The target was sirohydrochlorin cobaltochelatase from Clostridium, an enzyme of vitamin B12 biosynthesis. Its site was largely helical and rich in lysine, with hydrophobic side chains among the charges.

Target sequence: MRSNRAVLLCAFGSSDIKGIEESIGILKKDIEVHFNFRIKVEIAFTSKIIVSKLHKKGYAIRDLEGSLQHLHENGFEEVIIQPIYMMDGCENLKLREIVSLYESYFSKLIIKRNLFGEEKDFNKKAINETAHIIKKYSEKYSNILIAGHGSKVNDSSIYNEIKKKTERMSKVKIYMATLEGKNSLEKAIEKIKKNKVKNILIIPIFLMKGRHIIMDISEGENSWKSILESEGLRVECLMNSLLQYNEIRKLYIEMLDFSDNLQRG

Starting minibinder, 87 residues: MSEFEREIRELARETIEEVEALGDDLNPASINRVLDRAVDRFDEIAARRLEENGEEPAEASEAEYEDIGQELADLAWSEARELLRRR

Computed backbone of the complex, before any changes:
Amino acid sequence: MRSNRAVLLCAFGSSDIKGIEESIGILKKDIEVHFNFRIKVEIAFTSKIIVSKLHKKGYAIRDLEGSLQHLHENGFEEVIIQPIYMMDGCENLKLREIVSLYESYFSKLIIKRNLFGEEKDFNKKAINETAHIIKKYSEKYSNILIAGHGSKVNDSSIYNEIKKKTERMSKVKIYMATLEGKNSLEKAIEKIKKNKVKNILIIPIFLMKGRHIIMDISEGENSWKSILESEGLRVECLMNSLLQYNEIRKLYIEMLDFSDNLQRG
Amino acid sequence: MSEFEREIRELARETIEEVEALGDDLNPASINRVLDRAVDRFDEIAARRLEENGEEPAEASEAEYEDIGQELADLAWSEARELLRRR
Repeated sequence: MRSNRAVLLCAFGSSDIKGIEESIGILKKDIEVHFNFRIKVEIAFTSKIIVSKLHKKGYAIRDLEGSLQHLHENGFEEVIIQPIYMMDGCENLKLREIVSLYESYFSKLIIKRNLFGEEKDFNKKAINETAHIIKKYSEKYSNILIAGHGSKVNDSSIYNEIKKKTERMSKVKIYMATLEGKNSLEKAIEKIKKNKVKNILIIPIFLMKGRHIIMDISEGENSWKSILESEGLRVECLMNSLLQYNEIRKLYIEMLDFSDNLQRG
Repeated sequence: MSEFEREIRELARETIEEVEALGDDLNPASINRVLDRAVDRFDEIAARRLEENGEEPAEASEAEYEDIGQELADLAWSEARELLRRR
């Protein structure tokens, strides 16, 4: 029998159904299993455009507003919202604005922290786990480009922290670039060429597997992989999002309050 | 700049006006219904522009249209939510 409690996994969104199932979908299942299916777990996307595209494909993920309305109408009284964002940024601001409209719908409505925390209070455990994941590739690759989304608001310092931690653990050279912000691919290419790199592995540092990994980083006509190949490099690109690693999903489970206080019986 | 961007900007403006016209019916559910209709209209505009010959390059990627639409839709959504917050 399910309680009146729910976890809402909230992300910007992805229209890649297989990518959803292989990333945030696995996290949903892991949380459900962890709580012995006693807590409702739903996925919600903040992008109405993406949700519309999914609905046209017959995939029934709700947007955030629709999920909150649905939970309320079905008698849920306590909702934990777990953002599926790297760090605090403009997507978190939008999330908070939407959620504030629903505070009266629930007796408890809580927004949890992002996986990597915030600029002045990083989640060091998440940094360490991510660095360990990347380190596994250092036996085969001497040069790795970590690829992230970044933000125009933040300096993308979390990627520098991951780079530093990984380089302390291994002899690998980590290059870093983000789709937005100061750390452009162009700047990374300048460093890669200065060091006369011939072979490089791209590791995407994105929570979900979706358009950015597939189109912008790996397979699209103007993908980062294609751009680096045009500069004369041999390039391989991982297709794994962070949520495809068990180590990362375990961190999310550890962050949820329900298990510590409500499962002692 | 493009005809598509101009149409989407006009859609965003019309969406904000529809939210403003809600008056006493302004609440999260009614706003969401207006926004859902705006998404339907965006999809219609995008489909029509993709089908028209000679008006837009065939190489204009569907992803670029989606990015433009999402950016302008996000602006309209933000304005609509701001109006509700003031209540």

All structures and binding outcomes here were computed, not measured.

The starting design, which served as the first lead, met the target with helices 2 and 3. Helix 2 lay against target K48, I49 and S52, while helix 3 stretched from target R211 past S47 to L101.

The first mutant changed E to N at position 66 and R to Q at position 81, both in helix 3. Binder E66 had formed a salt bridge with target K53, and R81 had rested against target I98 and L101. Compared with the current lead, the mutant was predicted to bind more weakly. It could not be placed reliably, but losing a charge pair and shortening both side chains may have hurt.

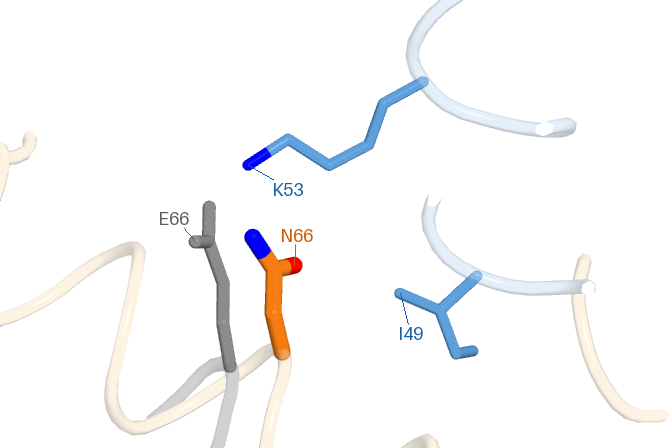
E to N at position 66 near target I49 and K53, with the old side chain gray, the new one orange and target residues blue. These views use one predicted model apiece and draw its polar contacts as dashes; a bond that most other predictions lack is treated as absent in the text.

Next came V to M at position 39 and D to V at position 67. In helix 2, V39 had touched target K48 and I49, whereas D67 in helix 3 had no consistent partner. Predicted binding was impaired. The binding mode was uncertain, though methionine may have been too long for the valine's space.

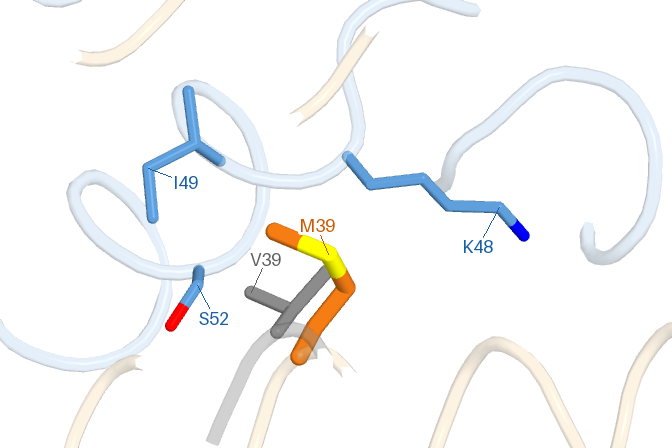
V to M at position 39, with target K48, I49 and S52.

Another mutant paired V to A at position 39 with D to Y at position 74. This trimmed the side chain beside target K48 and I49 and replaced the helix 3 salt bridge partner of target K94. The computed verdict was destabilizing for binding. No dependable structure emerged, and either reduced packing or the missing charge could have been responsible.

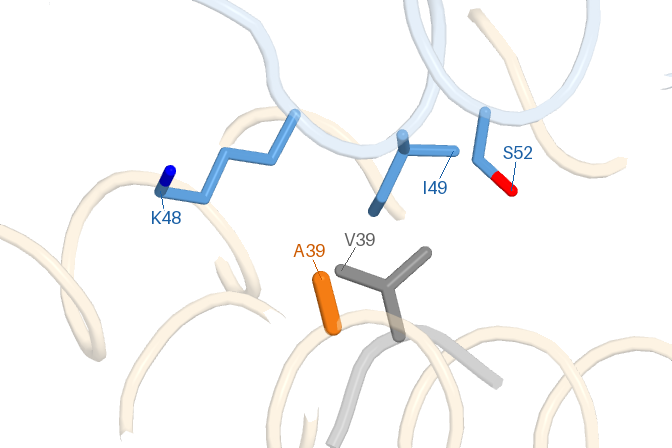
V to A at position 39, with target K48, I49 and S52.

F to M at position 42 was then combined with E to Q at position 66. Binder F42 in helix 2 had leaned on target I49, and E66 had paired with target K53. Modelled association was disfavored relative to the current lead, still the starting design. The new contacts were unresolved, but glutamine keeps glutamate's size without its charge, and methionine lacks a rigid ring, so either loss might have mattered.

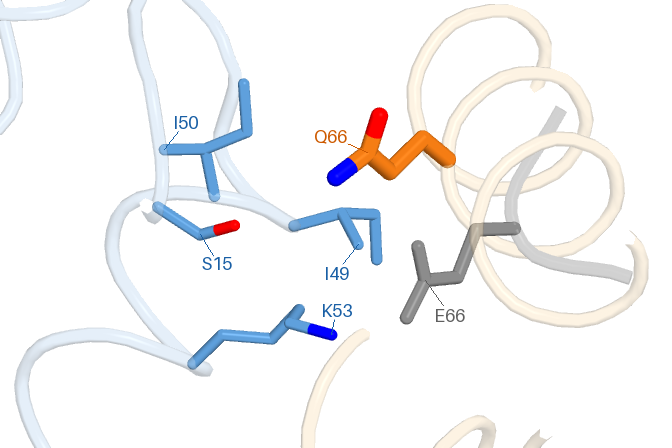
E to Q at position 66, with target S15, I49, I50 and K53.

The next changes were D to F at position 43 and A to L at position 63. In helix 2, D43 had made a hydrogen bond to target S52 and a salt bridge with K56. In helix 3, A63 had touched target R211. This mutant was predicted to bind far more tightly and became the current lead.

F43 lay against target I49, S52 and K53, L63 reached target R211 and H212, and binder D67 gained a hydrogen bond to H212. Lysine and arginine have greasy stems, so even a charged surface can accept hydrophobic partners. The added packing probably outweighed the lost polar bonds, although neither change was tested alone.

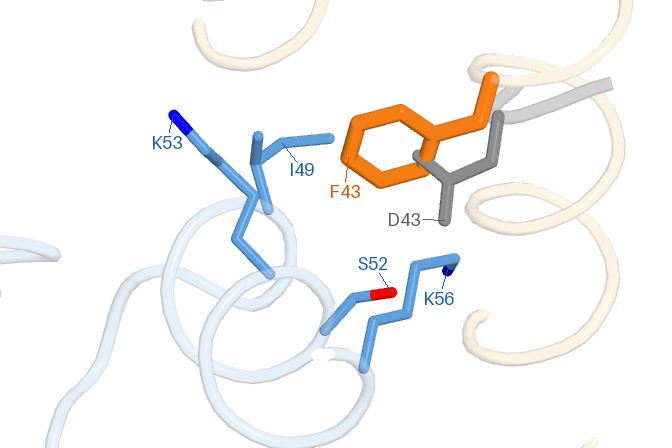
D to F at position 43, with target I49, S52, K53 and K56.

Onto that lead went A to R at position 29 and S to A at position 78. A29 in helix 2 had made no lasting contact, and S78 in helix 3 had only grazed target E97. Predicted binding was essentially unchanged, and neither change was kept. R29 met target Q69 and formed a salt bridge with E73, while A78 found no partner. Exposed salt bridges often gain little because water competes for both charges, which may have applied here.

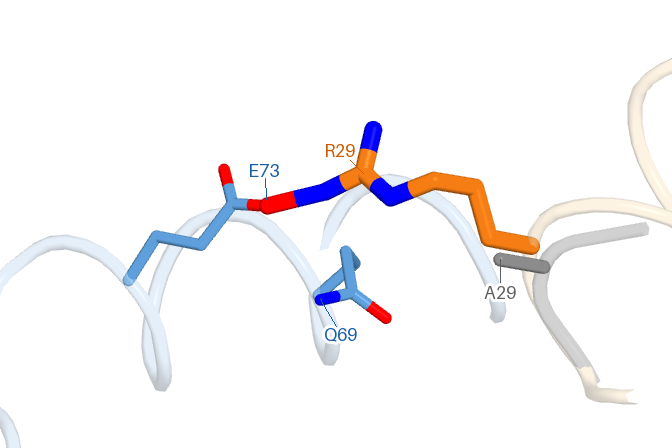
A to R at position 29, with target Q69 and E73.

V to F at position 39 followed, together with Q to R at position 70. V39 had sat against target K48 and I49, while Q70 in helix 3 had touched target F12 and I49 and hydrogen bonded to S47. The pair was computed to be strongly destabilizing for binding. No trustworthy placement resulted. The ring may have crowded the interface, or arginine may have fitted poorly among nearby target lysines.

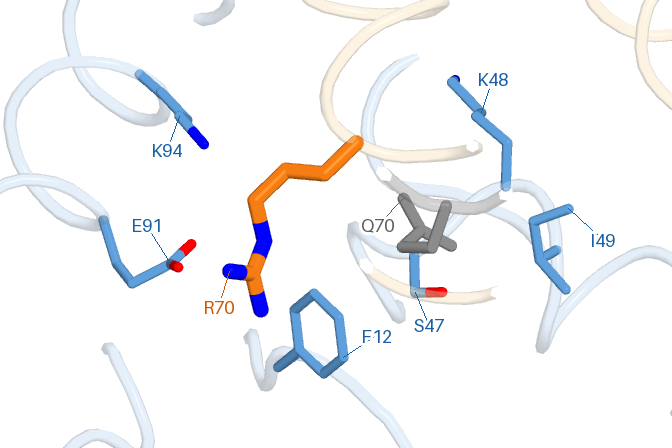
Q to R at position 70, with target F12, S47, K48, I49, E91 and K94.

A to R at position 29 returned alongside A to S at position 60, in helix 3. Neither alanine had held a steady contact. Modelled association was about on par with the current lead, which stayed in place. R29 again reached target Q69 and E73, and S60 engaged nothing, suggesting once more that this salt bridge added little.

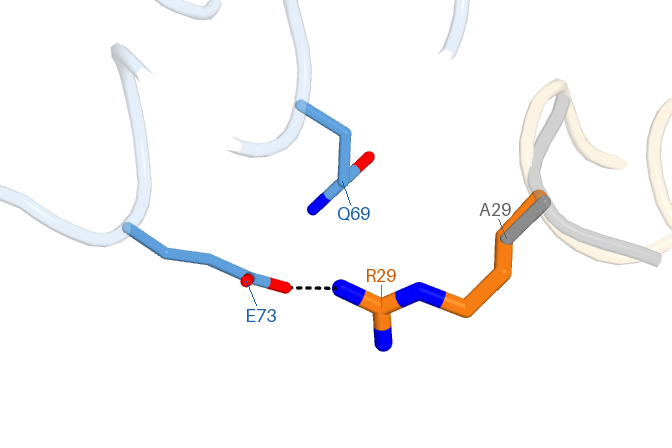
A to R at position 29, beside target Q69 and E73.

The next mutant carried F to Q at position 43 and E to K at position 66. F43 had covered target I49, S52 and K53, and E66 had touched I49 while pairing with K53. Against the current lead, it was expected to bind far more weakly. Its position on the target was uncertain, but it plausibly lost hydrophobic packing and turned attraction to K53 into repulsion.

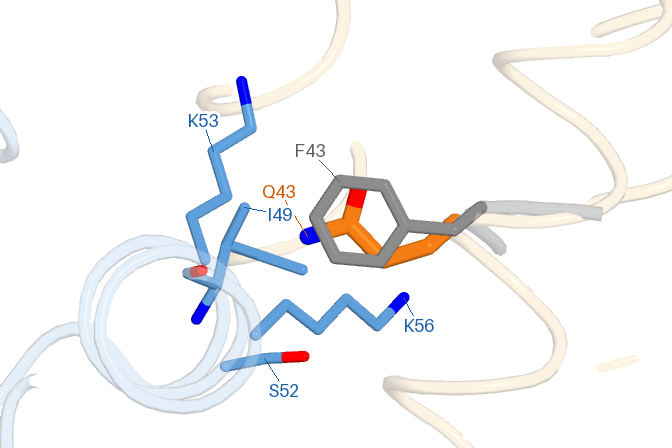
F to Q at position 43, with target I49, S52, K53 and K56.

E to Y at position 59 and R to E at position 81 altered opposite ends of helix 3. E59 had formed a salt bridge with target R211, and R81 had formed one with target E97 while touching L101. Predicted binding was severely impaired. With no reliable complex to inspect, the likely explanation was the loss of both charge pairs, perhaps with repulsion from E97.

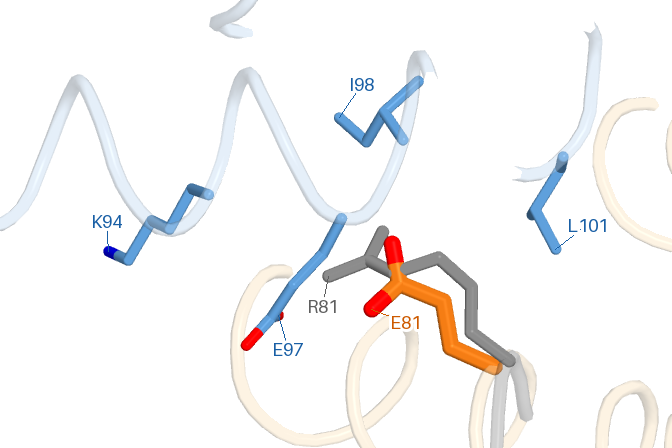
R to E at position 81, with target K94, E97, I98 and L101.

Then came Q to Y at position 70 and R to I at position 81. Q70 had nestled among target F12, S47 and I49, and R81 had spanned target E97 and L101. The computed verdict was heavily destabilizing for binding. No clear arrangement emerged, but these more hydrophobic residues probably could not replace the hydrogen bond to S47 and the salt bridge to E97.

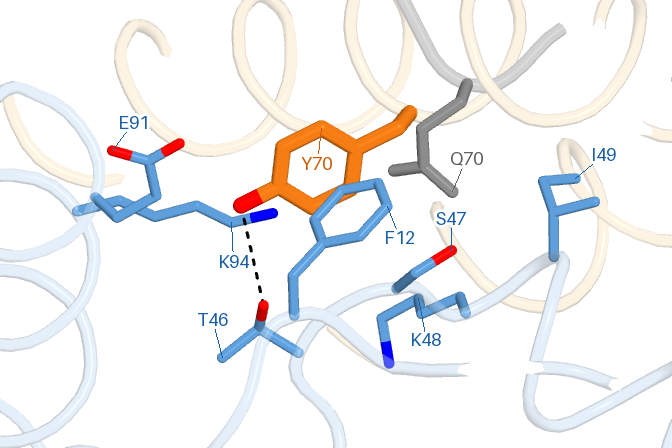
Q to Y at position 70, with target residues including F12, S47 and I49.

A to R at position 29 was next joined by L to Q at position 72, in helix 3. Neither old residue had consistently touched the target. Modelled association was favored over the current lead, and both changes were carried forward.

R29 paired with target E73, while Q72 had no steady partner. Elsewhere, binder D40 gained a salt bridge with target K56, binder R85 bonded to the backbone of target E97, and binder W77 traded target I98 for K48. Binder N32 lost its hydrogen bond to K48, and D74 its packing against target K94. Since R29 had twice appeared without benefit, Q72 may have helped indirectly, though the contacts did not show how.

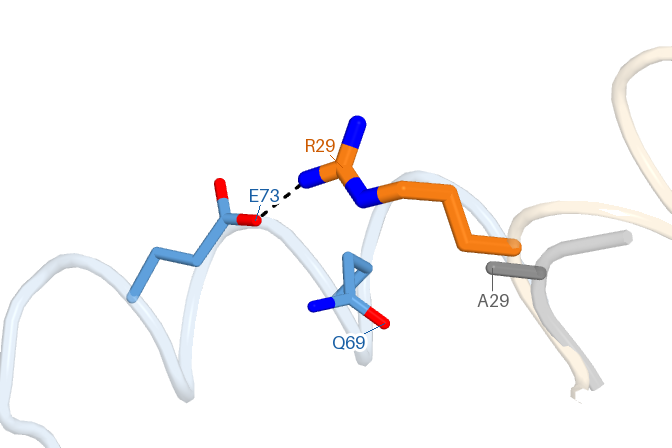
A to R at position 29, near target Q69 and E73.

R to Y at position 29 was then tried with R to W at position 85. R29 had paired with target E73, and R85 in helix 3 had hydrogen bonded to target S100 and the E97 backbone. The mutant was predicted to bind far more weakly than the current lead. It could not be positioned with confidence, but the bulky, uncharged rings may have been poor substitutes for arginine's flexible polar reach.

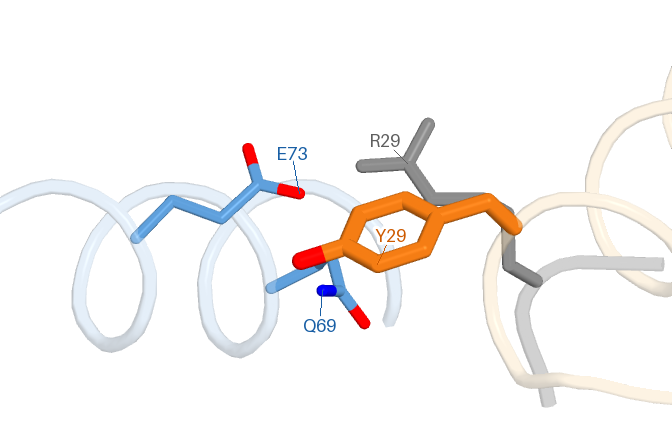
R to Y at position 29, laid onto the earlier design's pose, with target Q69 and E73.

Another mutant changed L to M at position 35 and A to G at position 73. L35 in helix 2 had rested on target K48, and A73 in helix 3 had no regular contact. Predicted binding was improved, making this the current lead.

M35 still touched K48, and G73 made no steady contact. Binder N32 regained its hydrogen bond to K48, and binder D74 and W77 again lay against target K94 and I98, respectively. W77 left target K48 and E65, and binder D40 lost its bridge to target K56. The helices may have settled differently, but neither change could be credited alone.

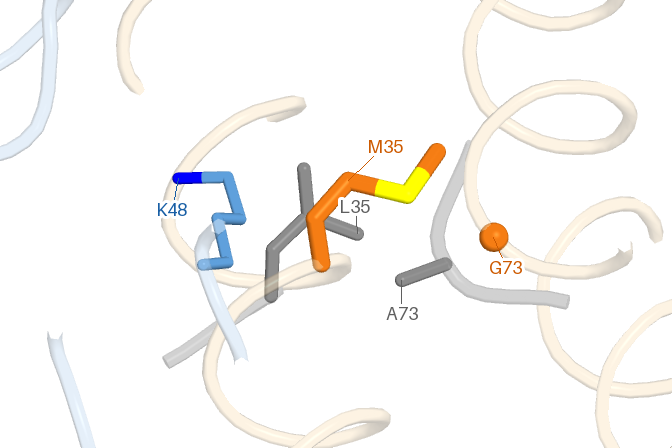
L to M at position 35 and A to G at position 73, with target K48.

That mutant was the best design overall, predicted to bind far better than the start. It carried R29, M35, F43, L63, Q72 and G73.

Final sequence: MSEFEREIRELARETIEEVEALGDDLNPRSINRVMDRAVDRFFEIAARRLEENGEEPAEASELEYEDIGQEQGDLAWSEARELLRRR

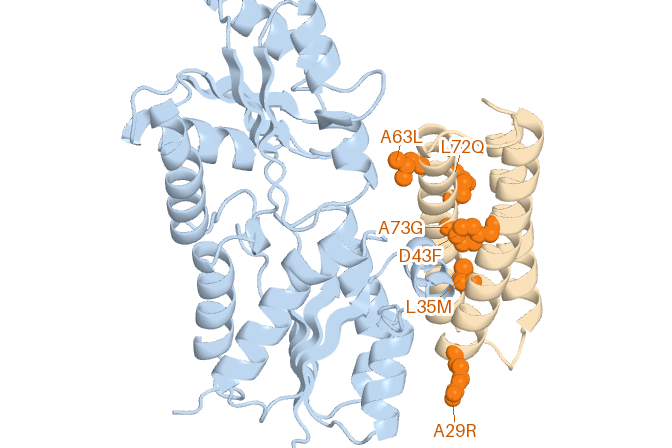
The final complex, with the target pale blue, the binder pale orange and side chains that differ from the start as orange spheres.

The predictions favored a binder with hydrophobic side chains at positions 35, 39, 42 and 43 around target K48 and I49. The largest gain came from phenylalanine at 43 together with leucine at 63, which finally lay against target R211, H212 and M215. Binder W77, R81 and L84 covered a second patch around target L101. Around this packing, the favored designs kept acids at 36, 59, 66 and 74 facing target K48, R211, K53 and K94, respectively. They also kept hydrogen bonds from binder D67 to target H212 and from binder Q70 to target S47.

The predictions disfavored mutants that resized binder V39, removed the acid at 66, put a larger residue at 70 or replaced R81. Because changes always came in pairs, these were recurring patterns rather than isolated effects.